Client: The target is plasmid stabilization protein ParE from Alphaproteobacteria: MTWRLTKAANADLVRILRESKKLFGAVRAAAYGREFRAAFDFLAEHPRAARERRDLSPPVRLHPVRSHVIVYVVDESDDVAVVRIRHAREDWIVNPV

The starting minibinder is: MKKKRSSNVTGEFMFKFIELIVALDTGSDEESRSKARERMLRFFEKYKDKVDPEIFEDYREFFEEVMRERYR

The predicted pose of the binder on its target:
Amino acid sequence: MTWRLTKAANADLVRILRESKKLFGAVRAAAYGREFRAAFDFLAEHPRAARERRDLSPPVRLHPVRSHVIVYVVDESDDVAVVRIRHAREDWIVNPV
Amino acid sequence: MKKKRSSNVTGEFMFKFIELIVALDTGSDEESRSKARERMLRFFEKYKDKVDPEIFEDYREFFEEVMRERYR
């Protein structure tokens, strides 16, 4: 099993790391980036660790990392696709059409 | 214990970039910062045709922001 980020999720991650560097410096931002990497690796090994939120549209799985939440799905090949990375205090429960 | 030496070249790019930003941001003298800048430029050259252009541009813009803050 592997993991990948959609373009939207990658843009989210870049923005989060740029903000983290601005607020806390490069060393702290790099540590946060490594936590995201560890989380992606963990999800690739355990793609169904988080329950699927079928009450959301589309259904997604949620995995927290510090003040953010990884929004992901598991595809037909059991690979993890990270679709968004949201701040925990925002509308991390997505209602897209 | 299994290592993911992956075909995930985009993940490799993202996390190597972060390490290079630390080196660039924490350089204590002009020579160290200049060398870190050169390493970043060579790094971009190495990966520019291996990752999605939109993703590559997001990280290049991040680097340019760092340069504006440090080396005006």

Consultant: All structures and changes in binding discussed here are computed predictions, not measurements.

Client: What does E to F at binder position 65 do?

Consultant: The predicted effect is negative. E65, in helix 3, forms a salt bridge with target R18. Phenylalanine still rests against that arginine but cannot pair with its charge, which probably explains the loss.

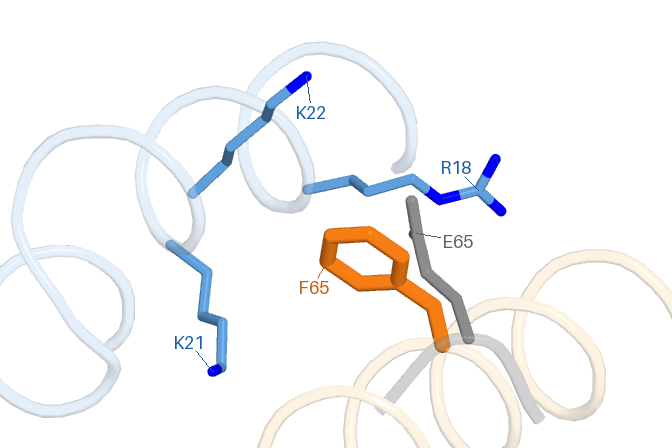
E to F at position 65 beside target R18, K21 and K22, with the old side chain gray, the new one orange and target residues blue. Throughout, dashed lines are the polar contacts of just the one model drawn; the discussion ignores those that don't recur across predictions.

Client: And E to Q at position 61?

Consultant: The predicted effect is neutral. Either side chain only grazes target R18 from helix 3, so removing this charge seems to cost little. The starting design remains the running best.

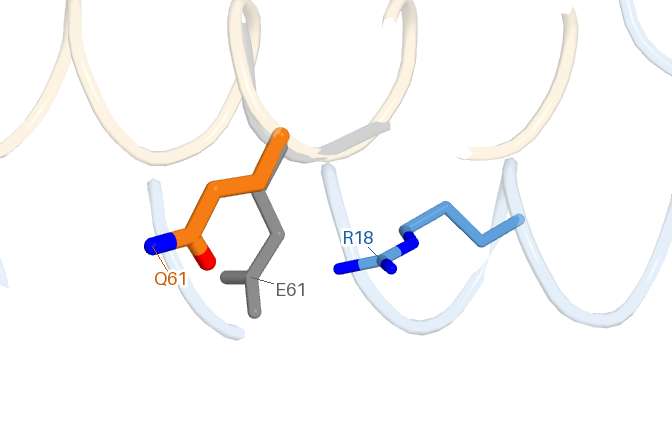
E to Q at position 61 near target R18.

Client: How about I to A at position 21 with Y to R at position 59?

Consultant: The predicted effect is strongly negative, and the model cannot place the binder reliably. Originally, I21 in helix 1 brushes target A26, and Y59 covers target V14. A charged arginine may suit that nonpolar surface poorly, though either substitution could be responsible.

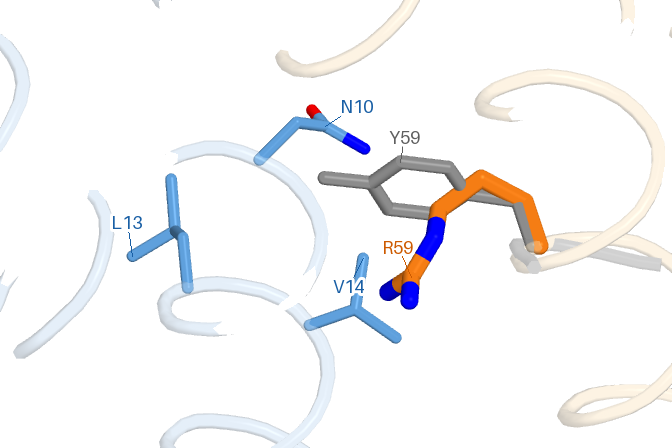
Y to R at position 59, laid onto the earlier pose, with target N10, L13 and V14.

Client: What about G to S at position 11 and I to V at position 55?

Consultant: Together their predicted effect is negative. Serine gains contact with target W3, which glycine hardly reaches, but the shorter valine draws back from target N10. Binder N8 also loses its hydrogen bond to the W3 backbone. These losses may outweigh the gain.

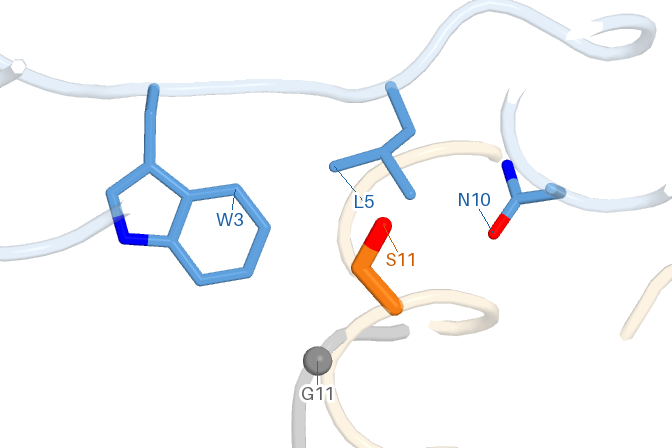
G to S at position 11 with target W3, L5 and N10.

Client: Take G to W at position 11, E to D at position 19 and E to Y at position 65.

Consultant: This design has a strongly negative predicted effect, with no dependable binding arrangement. Tryptophan may crowd target W3, aspartate shortens the side chain that pairs with target R34, and tyrosine removes the charge facing target R18. Their shares cannot be separated.

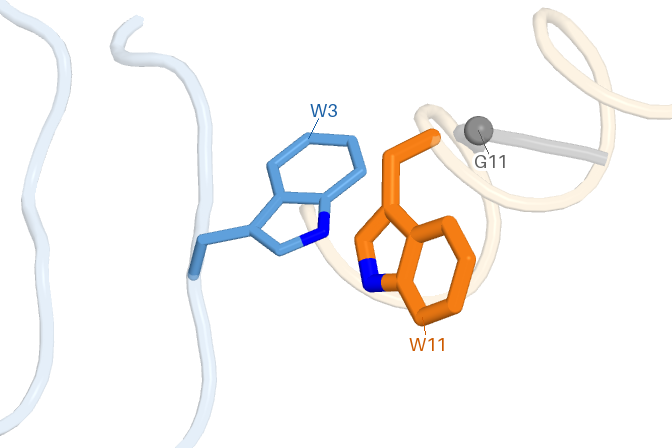
G to W at position 11 beside target W3.

Client: What happens with Y to L at position 59 alone?

Consultant: The prediction is negative. Leucine still meets target V14, but the binder shifts. Helix 1 picks up contacts with target L13 and V14, while binder E54 loses its salt bridge to target K7 and binder N8 its hydrogen bond. Tyrosine's size and shape may help seat the binder.

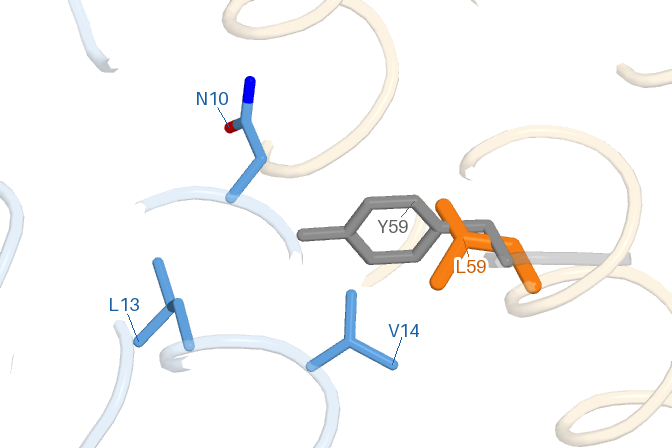
Y to L at position 59 with target N10, L13 and V14.

Client: And V to P at position 22?

Consultant: The predicted effect is positive, making this the running best. Valine lies against target A26 and V27, whereas proline meets V27 and A30. Binder I21 settles onto A26, though binder D25 loses its salt bridge to target K21. The compact ring plausibly fits these small nonpolar residues well, despite proline's tendency to disturb helices.

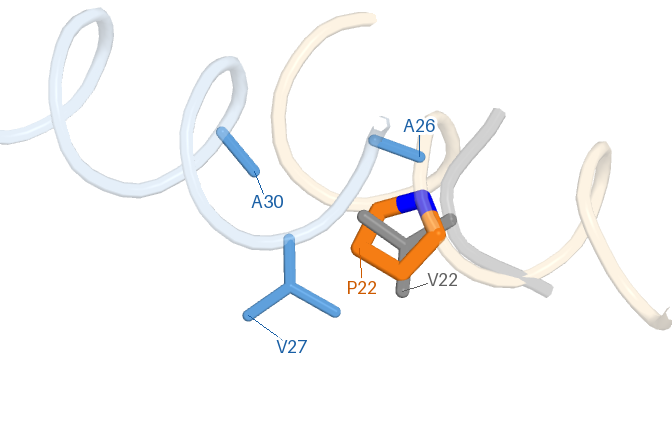
V to P at position 22 with target A26, V27 and A30.

Client: On that design, what about R to F at position 5, I to M at position 21 and D to E at position 25?

Consultant: The combined predicted effect is positive, and all three carry forward. Flexible methionine reaches target A30 as well as A26. Glutamate, longer than aspartate, restores the salt bridge to target K21 and hydrogen-bonds to the A26 backbone. Position 5, in a loop, has no consistent contact either way. Added reach may explain the gain, but no substitution is isolated.

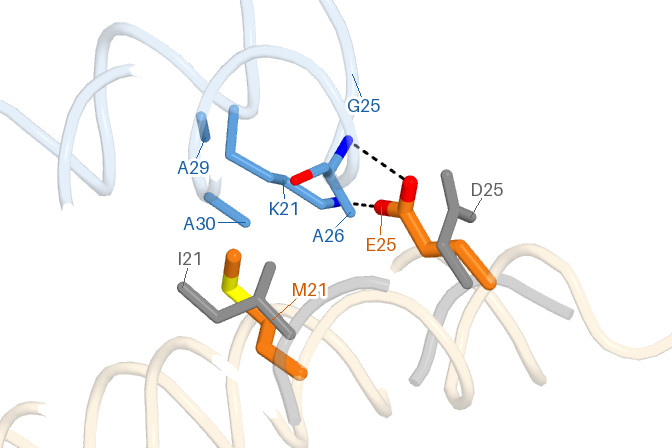
D to E at position 25 and I to M at position 21 with target K21, G25, A26, A29 and A30.

Client: How do D to W at position 58, Y to V at position 59 and E to Y at position 61 fare?

Consultant: Their predicted effect is strongly negative, leaving the binder's placement uncertain. D58 and Y59 both sit against target V14, while E61 skims target R18. Enlarging one side chain and shrinking its neighbour could spoil the fit around V14.

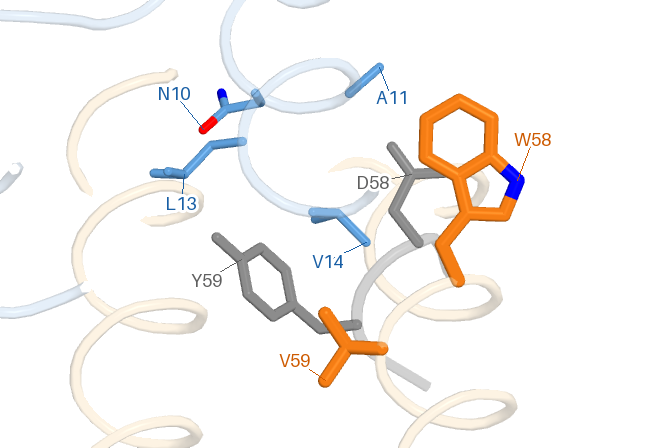
D to W at position 58 and Y to V at position 59 with target N10, A11, L13 and V14.

Client: What about S to D at position 7 and E to M at position 25?

Consultant: The model predicts a large negative effect. Aspartate gains a salt bridge to target R4, which serine scarcely contacts. Methionine stays against target A26 but gives up the backbone hydrogen bond and the salt bridge to target K21, and binder I18 leaves target A30. These changes do not clearly account for so large a drop.

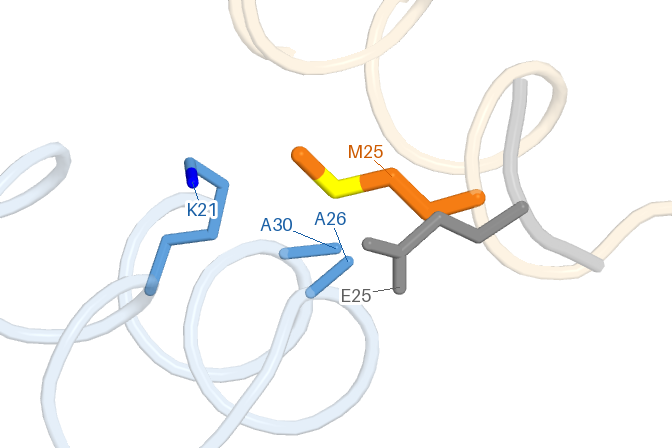
E to M at position 25, the old binder laid onto the new pose, with target K21, A26 and A30.

Client: Consider F to R at position 15, E to V at position 54 and D to I at position 58.

Consultant: The predicted effect is strongly negative, and no trustworthy complex emerges. F15 nestles against target W3, R37 and F40, where arginine would replace an aromatic ring and might repel R37. Valine also removes an acid near target K7, and isoleucine alters the surface facing target V14, so the cause is unresolved.

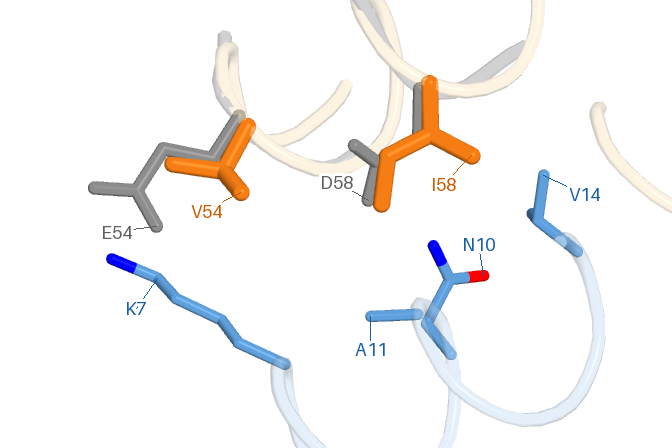
D to I at position 58 and E to V at position 54, laid onto the earlier pose, with target K7, N10, A11 and V14.

Client: And E to K at positions 25 and 61, with E to D at position 69?

Consultant: The predicted effect is neutral, so the running best stands. Lysine at 25 keeps only the contact with target A26, and position 61 remains marginal to target R18. Aspartate preserves position 69's salt bridge to target K21, and binder R72 gains a backbone hydrogen bond with A26. These may compensate, so E25's polar contacts do not look indispensable.

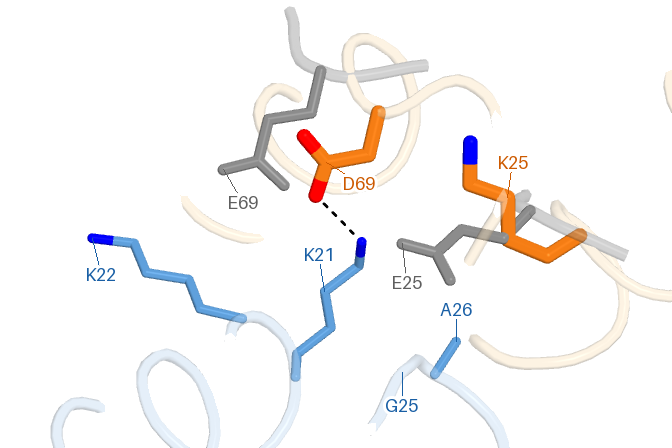
E to K at position 25 and E to D at position 69 with target K21, K22, G25 and A26.

Client: What does E to D at position 19 do by itself?

Consultant: Here the prediction is neutral. Both acids form a salt bridge with target R34, so the shorter one apparently reaches far enough. The running best keeps glutamate.

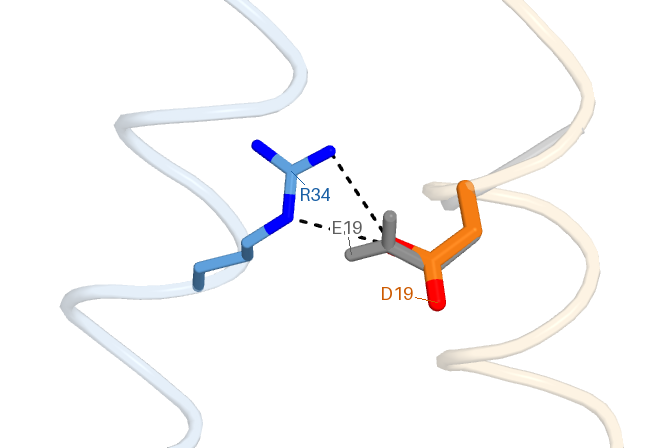
E to D at position 19 with target R34.

Client: How about M to T at position 14 and D to L at position 58?

Consultant: The predicted effect is positive, and this becomes the running best. Threonine trades methionine's contact with target L5 for a hydrogen bond to target N10. Leucine covers target A11 as well as V14, a nonpolar patch that should suit it better than aspartate. Either or both may contribute.

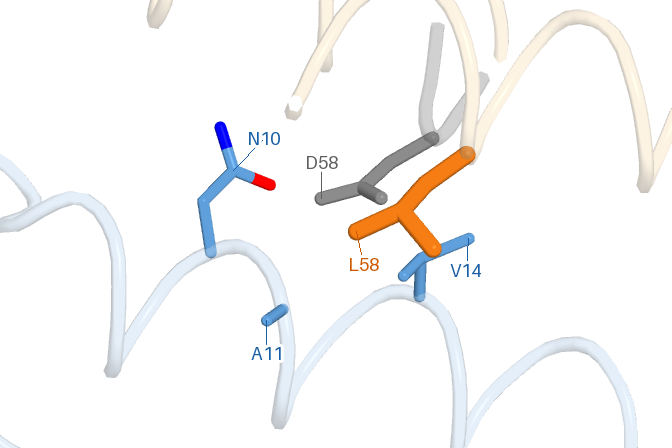
D to L at position 58 with target N10, A11 and V14.

Client: Then I to L at position 55 and L to W at position 58?

Consultant: That gives a strongly negative predicted effect, with the binder docked differently. Position 55 moves from target K7 and N10 to V14, and position 58 from A11 and V14 to L17, R18 and K21. Tryptophan may be too bulky for the original site, although it never appears there as a lone substitution.

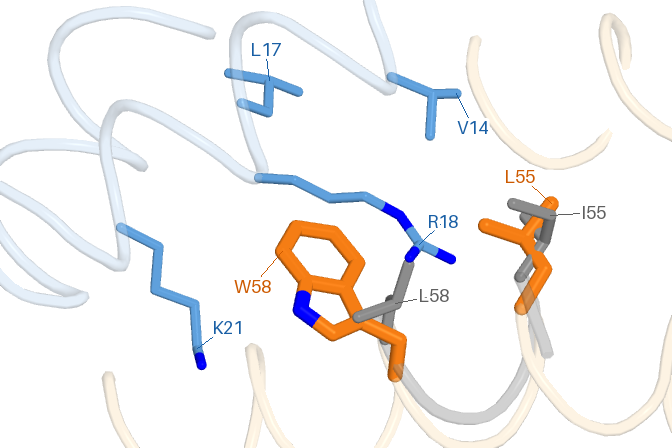
L to W at position 58 and I to L at position 55, the old binder laid onto the new pose, with target V14, L17, R18 and K21.

Client: What about K to L at position 4, G to I at position 11 and V to I at position 66?

Consultant: The predicted effect is positive, giving a new running best. Positions 4 and 11 previously make no lasting contact. Now binder L4 touches target T6 and forms a backbone hydrogen bond with target K7, while binder I11 lies against target W3 and L5. Position 66 stays against target K21. Binder K3 and F5 also engage, suggesting that the N-terminal loop settles along the target's strand, though the credit cannot be divided.

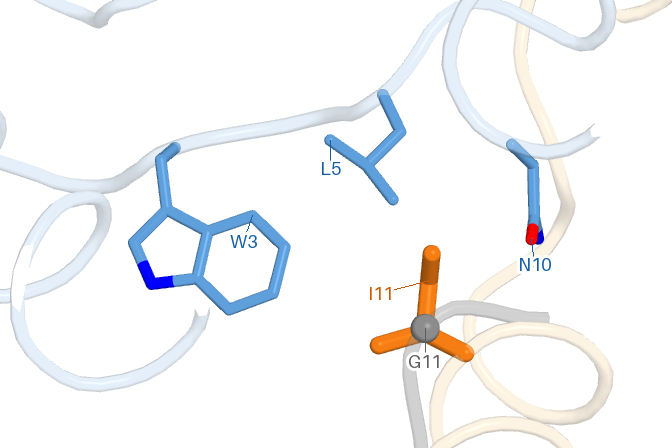
G to I at position 11 with target W3, L5 and N10.

Client: And T to H at position 10, I to D at position 18 and F to N at position 62?

Consultant: The predicted effect is strongly negative, and the model finds no convincing placement. T10 only brushes target N10, but I18 meets target L17, A30 and G33, and F62 spans target V14, L17, R18 and K21. Making both hydrophobic side chains polar probably undermines the interface's centre.

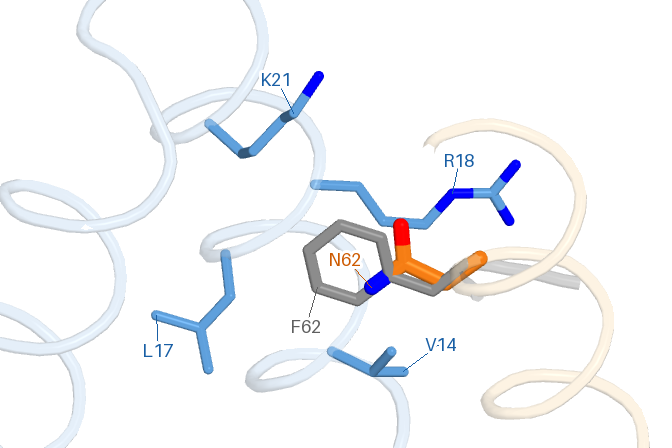
F to N at position 62, laid onto the earlier pose, with target V14, L17, R18 and K21.

Client: Which design is best overall?

Consultant: The one that adds L4, I11 and I66 to the earlier gains. It is predicted to bind far better than the start, with a confidently modelled interface: MKKLFSSNVTIEFTFKFIELMPALETGSDEESRSKARERMLRFFEKYKDKVDPEIFELYREFFEEIMRERYR

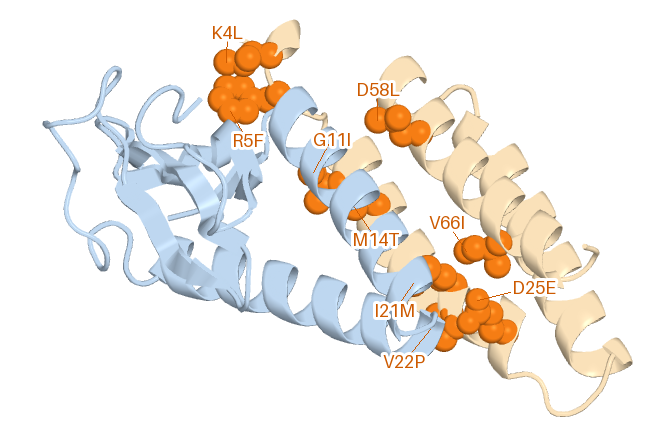
The final complex, target pale blue and binder pale orange, with side chains that differ from the start as orange spheres.

Client: What does this target want from a binder?

Consultant: The predictions favor a largely hydrophobic face on helices 1 and 3. Binder F15, I18, L58, Y59 and F62 cover the region around target L13, V14, L17 and F40. Binder M21 and P22 fit the small residues from target A26 to A30, and binder I11 meets target W3 and L5. The binder's N-terminal loop adds backbone hydrogen bonds, while its T14 and Y59 hydrogen-bond to target N10.

At the rim, they favor acids facing the target's basic residues, most clearly binder E65 opposite R18, with E54 opposite K7 and E25 and E69 opposite K21. Position 61 appears tolerant.

They disfavor replacing Y59 or putting an aromatic ring at 65. Tryptophan at 11 or 58 and polar side chains at 15, 18 or 62 also look best avoided, though that evidence comes only from combined substitutions.